Researcher: The target is a KTSC domain-containing protein from Pedobacter agri, and the binder is a nanobody.

Target sequence: MKKVTLLNQSFNVHDRLEQFNVNIAQSSSVSFFGSNPNTGSMFVQFKNGGTYIYSGVTPEVRKEMHTAPSIGSFISKNLVKKFPSEKLEGKGIFS

Starting nanobody sequence: QVQLQESGGGLVQPGGSLRLSCAASGTTISLGVFGWYRQAPGKERELVASIDFEGDIDYAESVEGRFTISRDNVKNTLYLQMNSLKPEDTAMYYCRDELEHSWGQGTQVTVSS

What does the site look like?

Modeller: It combines the target's helical residues G72, S73, I75, S76, K77, V80 and K81, strand residues F46, Y52, Y54, S85 and K87, and loop residues S27 to S29, N48 and F83. Numbering runs sequentially along each chain, without an antibody scheme. All structures and outcomes here come from computation, not experiment.

Researcher: The first step is S to G at position 30, in the binder's CDR1. What happens?

Modeller: It ties with the starting design in silico, so S30 stays. Neither serine nor glycine makes a lasting contact with the target, which probably explains the indifference.

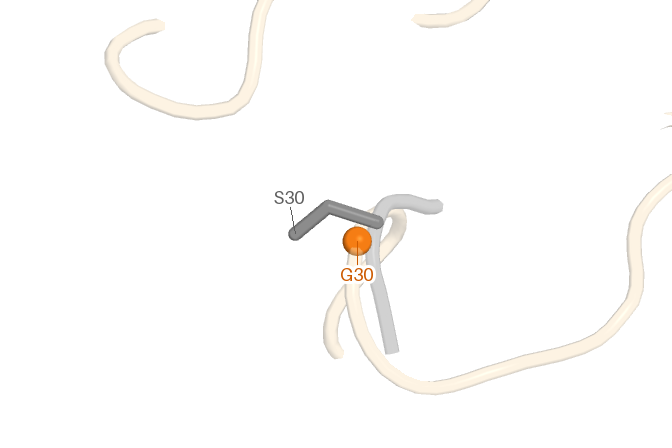
S to G at position 30, with no target residue near enough to draw; close-ups show old side chains in gray, new ones in orange and target residues in blue. In every panel, a dashed line is a polar contact in that particular model; only those that persist from model to model count as bonds in the text.

Researcher: What about E to F at position 98, in CDR3?

Modeller: This substitution outperforms the start in silico and becomes the running best. Both side chains rest against target K81, and binder V33 now reaches that lysine too. Lysine has a long hydrocarbon stem beneath its charge, which may suit a nonpolar neighbour better than a glutamate.

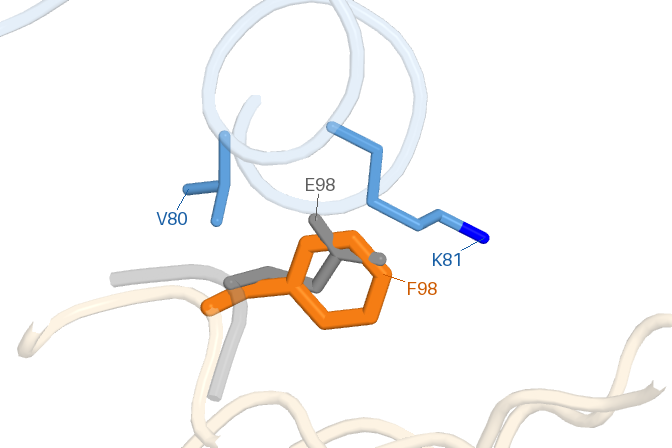
E to F at position 98, with target V80 and K81.

Researcher: And D to W at position 52, in CDR2?

Modeller: It underperforms the running best by a wide margin in silico. The aspartate sits against target S76 and hydrogen bonds to it, whereas with tryptophan the binder cannot be placed reliably. The large ring may simply not fit.

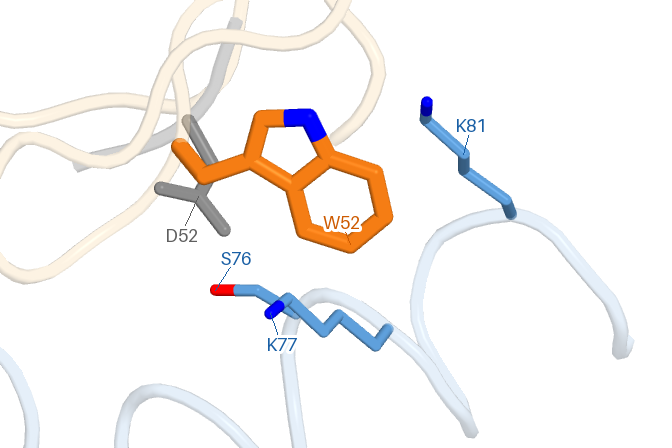
D to W at position 52, with target S76, K77 and K81.

Researcher: How does F to L at position 98 fare?

Modeller: The two are level in silico, and F98 is kept. Leucine only grazes target V80 and K81, and binder V33 loses its contact with K81. That suggests the earlier gain owes more to replacing glutamate with something nonpolar than to the ring or the V33 contact.

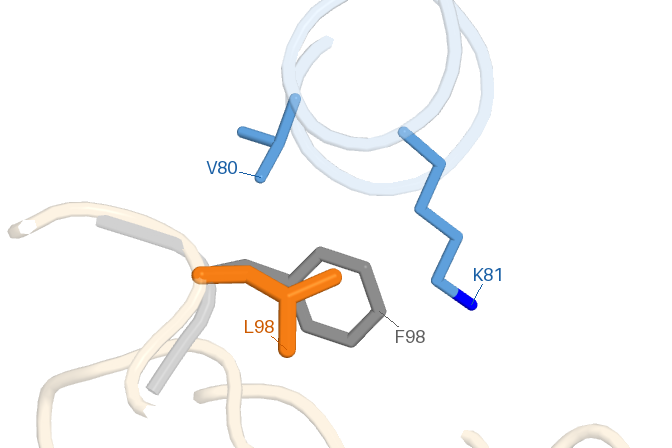
F to L at position 98, with target V80 and K81.

Researcher: What does F to V at position 53, in CDR2, do?

Modeller: In silico, it underperforms the running best. Phenylalanine lies against target S29, F46, G72 and S76, while valine reaches only S29 and F46, apparently too short to span across to the helix. Binder D52 also loses its hydrogen bond to target S76, and binder V33 its contact with K81.

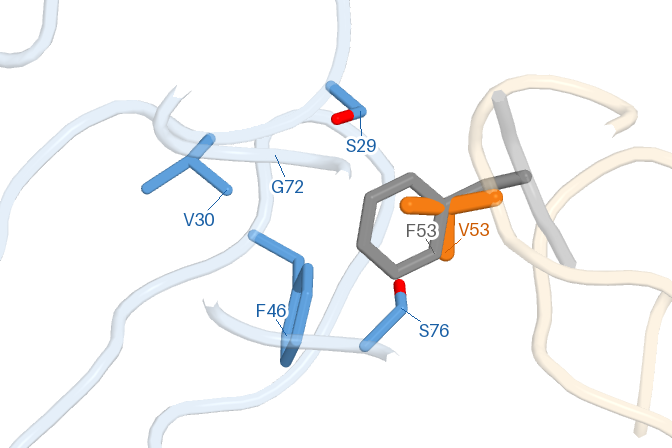
F to V at position 53, with target S29, F46, G72 and S76.

Researcher: Next door, what about E to D at position 54?

Modeller: This step is neutral in silico, so E54 remains. Glutamate leans on target G72 and S73, while the shorter aspartate hydrogen bonds to S29 instead, and binder D58 gains a salt bridge with target K77. The exchanged contacts seem to be of similar worth.

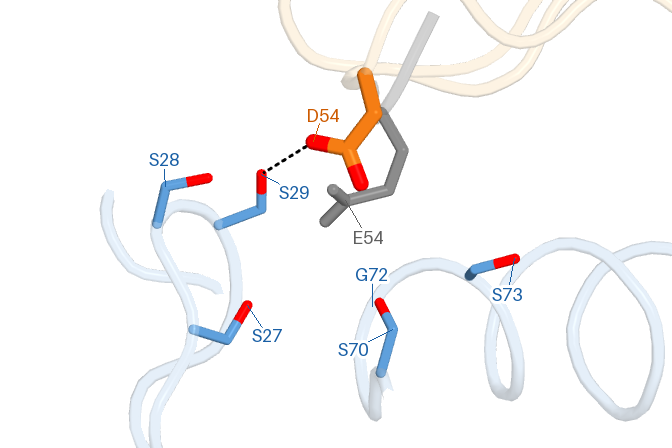
E to D at position 54, with target S29, G72 and S73.

Researcher: And L to P at position 99, in CDR3?

Modeller: Proline heavily underperforms the running best in silico. Leucine meets the hydrophobic target residues F46 and V80, and the proline variant has no dependable predicted placement. Proline has less reach and constrains the backbone, and either could be responsible.

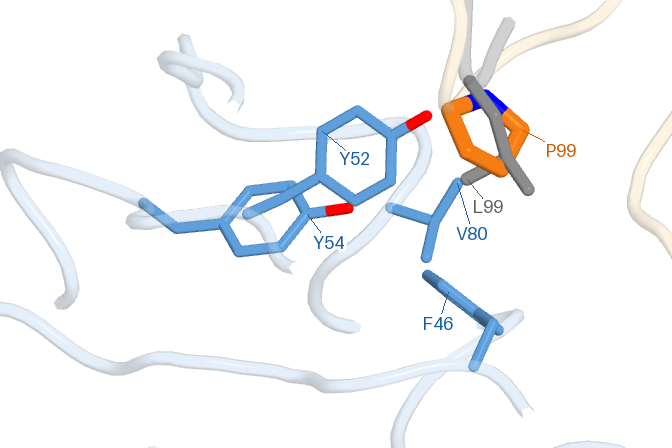
L to P at position 99, with target F46, Y52, Y54 and V80.

Researcher: What comes of D to E at position 56, in CDR2?

Modeller: It matches the running best in silico and is not carried forward. Either acid hydrogen bonds to target S73 and lies along K77, forming a salt bridge with it. Binder E54 slips off target S73, but the extra length appears tolerable while the carboxylate keeps its partners.

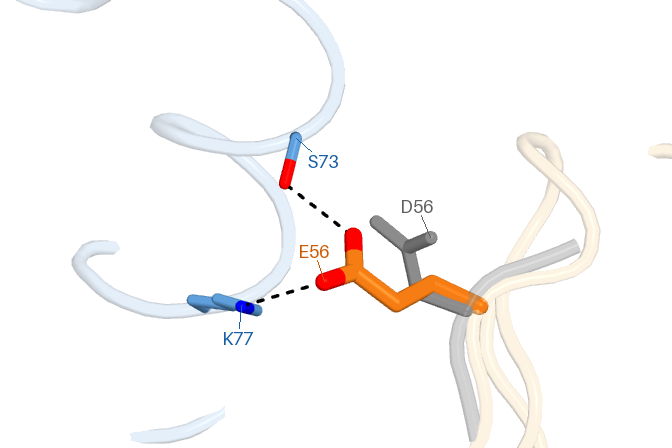
D to E at position 56, with target S73 and K77.

Researcher: How about L to I at position 31, in CDR1?

Modeller: There is no appreciable change in silico, and L31 stays. Leucine only brushes target N48, while isoleucine settles more firmly against it. Closer contact with this polar loop residue seems to count for little.

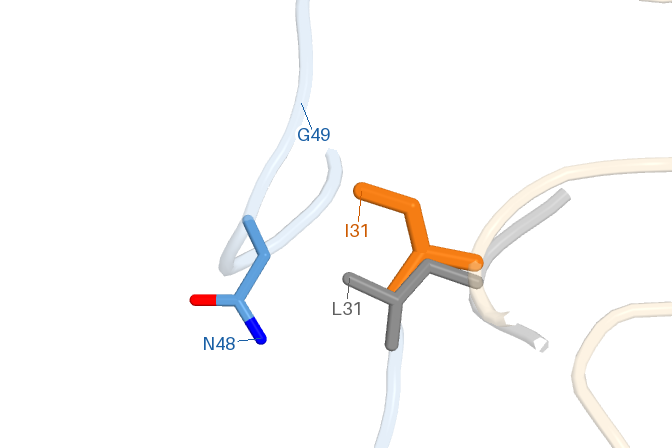
L to I at position 31, with target N48 and G49.

Researcher: What happens with L to A at position 99?

Modeller: Alanine underperforms the running best severely in silico. Where leucine engages target F46 and V80, the variant yields no trustworthy arrangement of the complex. Alanine lacks proline's backbone constraint, so the loss of hydrophobic bulk is the likelier shared cause.

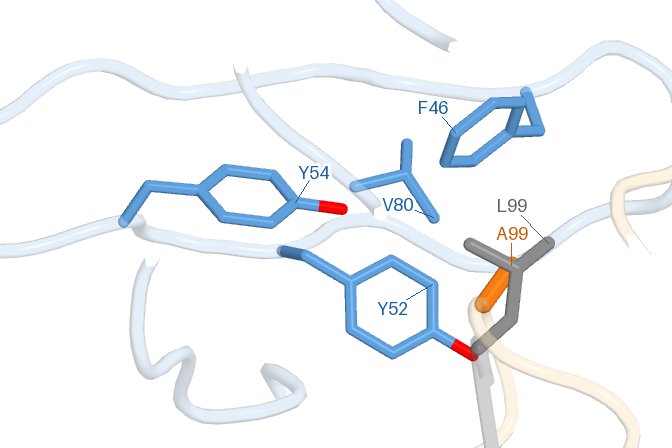
L to A at position 99, with target F46, Y52, Y54 and V80.

Researcher: And F to T at position 53?

Modeller: That substitution underperforms the running best in silico. Threonine keeps target S29 and F46 and adds a hydrogen bond to S29, but gives up G72 and S76. Elsewhere, binder E54 trades target S73 for a hydrogen bond to S27, binder F98 gains target V80, and binder V33 loses target K81. As with valine, the missing reach to the helix may be what matters.

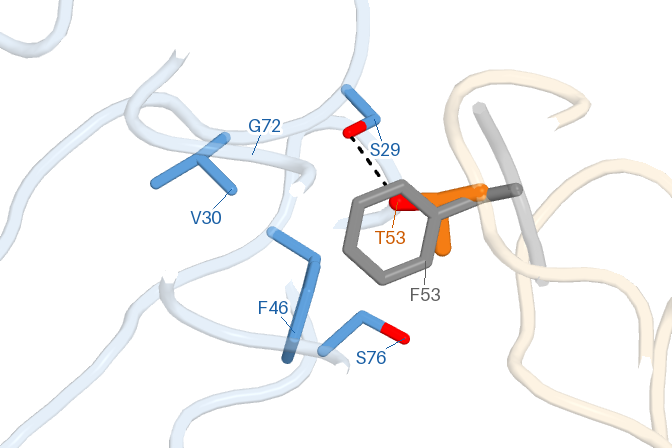
F to T at position 53, with target S29, F46, G72 and S76.

Researcher: What about H to Y at position 101, in CDR3?

Modeller: Against the running best, it underperforms in silico. Histidine hydrogen bonds to target S85, while tyrosine bonds to the backbone of F83 and S85 and rests on P84. These contacts do not explain the decline.

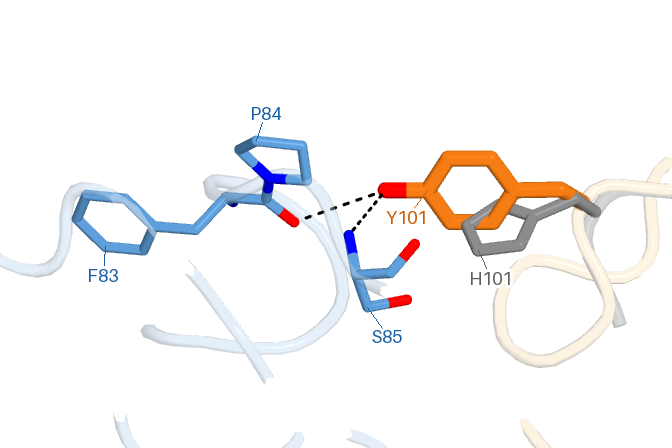
H to Y at position 101, with target F83, P84 and S85.

Researcher: How does F to H at position 53 compare?

Modeller: Histidine underperforms the running best in silico. It retains target S29, F46 and G72 and hydrogen bonds to S29, but misses S76. Binder E54 again swaps target S73 for a bond to S27, and binder F98 picks up target V80. A smaller, more polar ring seems unable to fill the space as phenylalanine does.

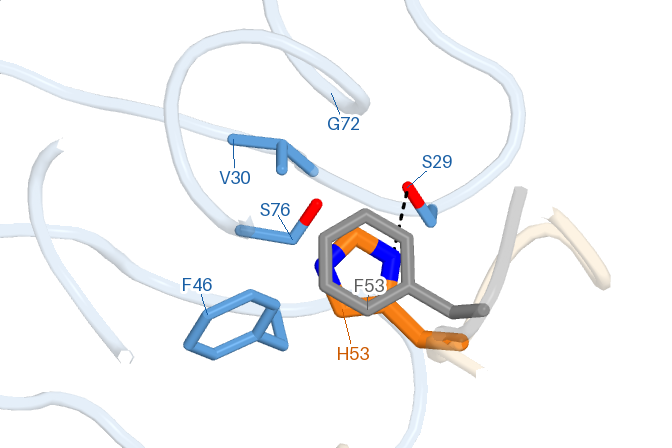
F to H at position 53, with target S29, F46, G72 and S76.

Researcher: What does S to R at position 50, in CDR2, give?

Modeller: A design that greatly underperforms the running best in silico. Serine hydrogen bonds to target K81, and with arginine the binder's position becomes uncertain. A long, positive side chain beside that lysine plausibly brings both crowding and repulsion.

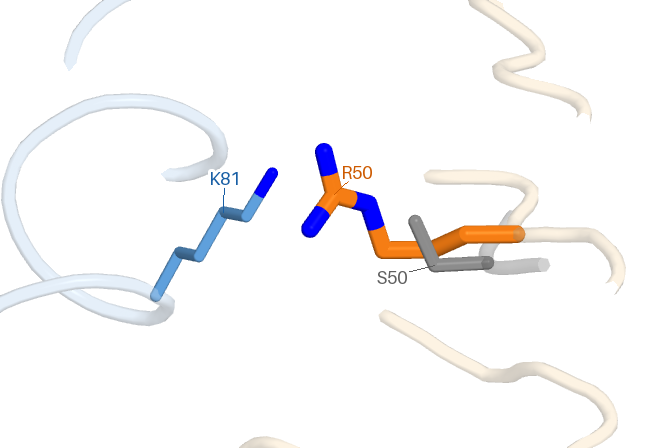
S to R at position 50, with target K81.

Researcher: And D to Y at position 56?

Modeller: In silico, this step underperforms the running best. Tyrosine still touches target K77, but the salt bridge to it and the hydrogen bond to S73 disappear, as does the salt bridge between binder D58 and target K81. Since glutamate is tolerated, the negative charge looks like the useful feature.

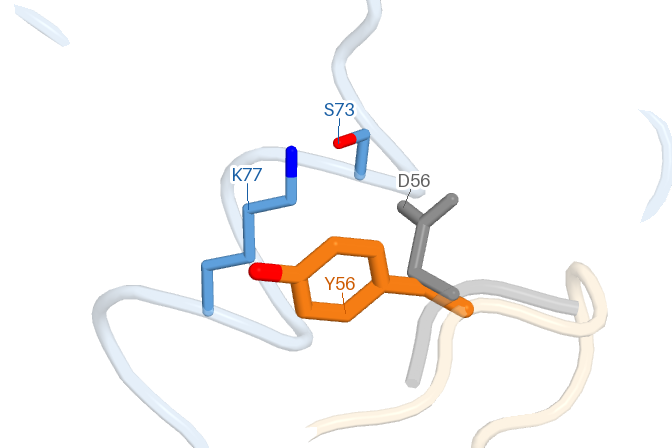
D to Y at position 56, with target S73 and K77.

Researcher: What about D to I at position 52?

Modeller: Isoleucine underperforms the running best sharply in silico. It contacts target S73 and S76 but cannot make aspartate's hydrogen bond to S76. Binder E54 shifts from resting on target S73 to bonding with its backbone. Taken with tryptophan, this suggests that position 52 needs a small polar side chain.

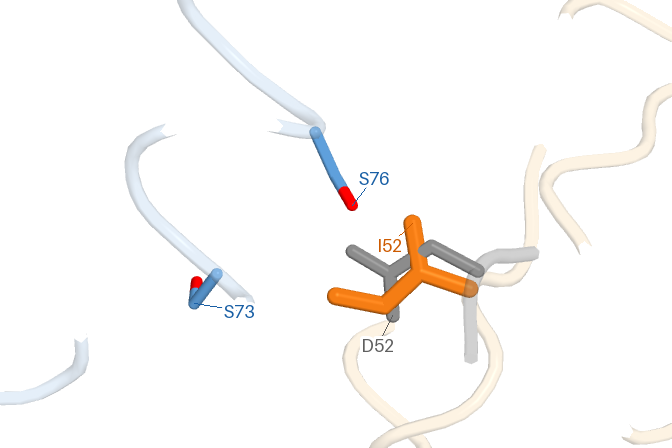
D to I at position 52, with target S73 and S76.

Researcher: How does F to Y at position 53 fare?

Modeller: It outperforms the running best by a wide margin in silico and takes its place. Tyrosine preserves the ring's contacts with target S29, F46, G72 and S76, and adds hydrogen bonds to the backbone of G72 and S76. The likely advantage is that its hydroxyl anchors to the helix at no cost in packing, whereas threonine and histidine gain a hydrogen bond while surrendering contact.

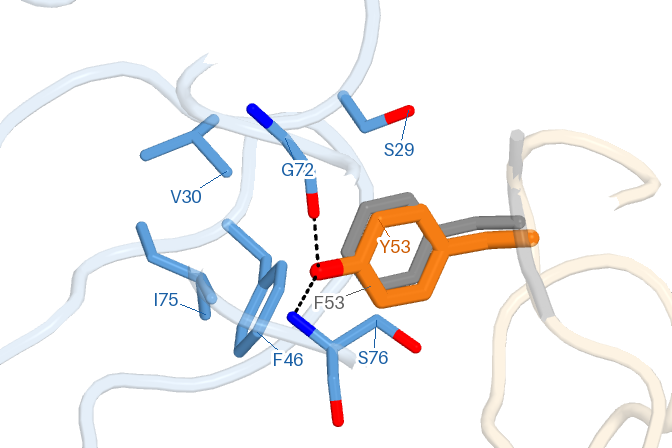
F to Y at position 53, with target S29, F46, G72 and S76.

Researcher: And L to Y at position 99?

Modeller: It strongly underperforms the new running best in silico, so L99 stays. In this background both leucine and tyrosine contact target F46, Y52 and V80, though binder E54 loses a hydrogen bond to target S29. That hardly explains so large a drop; the bigger, more polar side chain may fit awkwardly.

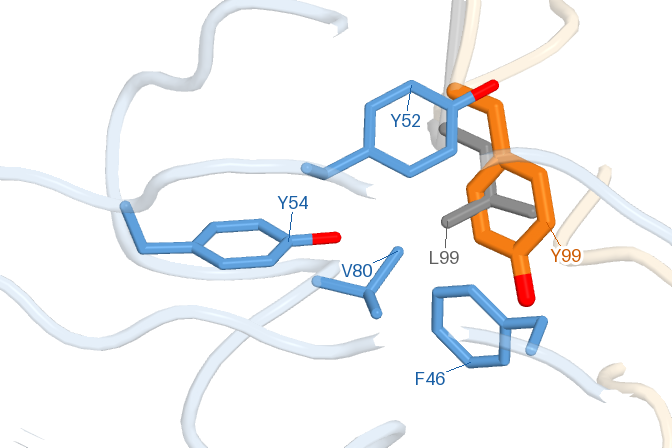
L to Y at position 99, with target F46, Y52, Y54 and V80.

Researcher: Which design is best overall?

Modeller: The one carrying E to F at position 98 and F to Y at position 53. It far outperforms the start in silico, and its interface is predicted with confidence.

Final sequence: QVQLQESGGGLVQPGGSLRLSCAASGTTISLGVFGWYRQAPGKERELVASIDYEGDIDYAESVEGRFTISRDNVKNTLYLQMNSLKPEDTAMYYCRDFLEHSWGQGTQVTVSS

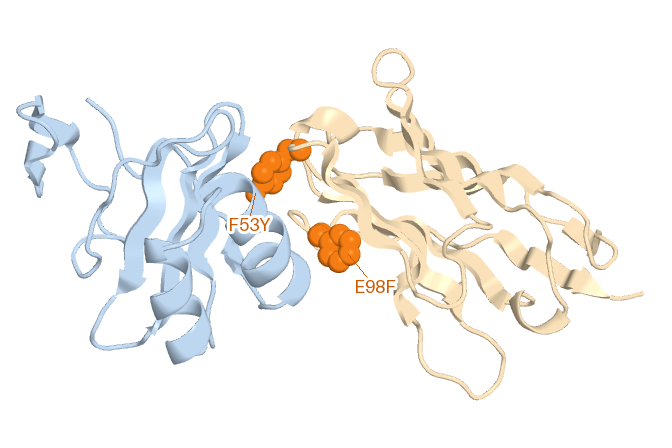
The whole final complex, with the target in pale blue, the binder in pale orange and the side chains that differ from the start as orange spheres.

Researcher: What does this target want from a binder?

Modeller: The predictions favor an interface carried by CDR2 and CDR3. At binder position 53 they favor tyrosine, whose ring spans from target S29 and F46 to the helix, where it hydrogen bonds to the backbone. Position 99 suits leucine, against target F46, Y52 and V80, and position 98 suits a nonpolar side chain, phenylalanine or leucine, near target K81.

Around these, they favor keeping the binder's polar partners: S50 for target K81, D52 for target S76, either acid at position 56 for target S73 and K77, and H101 for target S85. Binder D58 and E100 form modelled salt bridges with target K81 and K87 respectively, though no substitution tests them. Positions 30, 31 and 54 tolerate the modest changes tried.

The things to avoid, by these predictions, are smaller side chains at 53, proline, alanine or tyrosine at 99, bulky hydrophobic residues at 52, arginine at 50, and tyrosine at 56 or 101.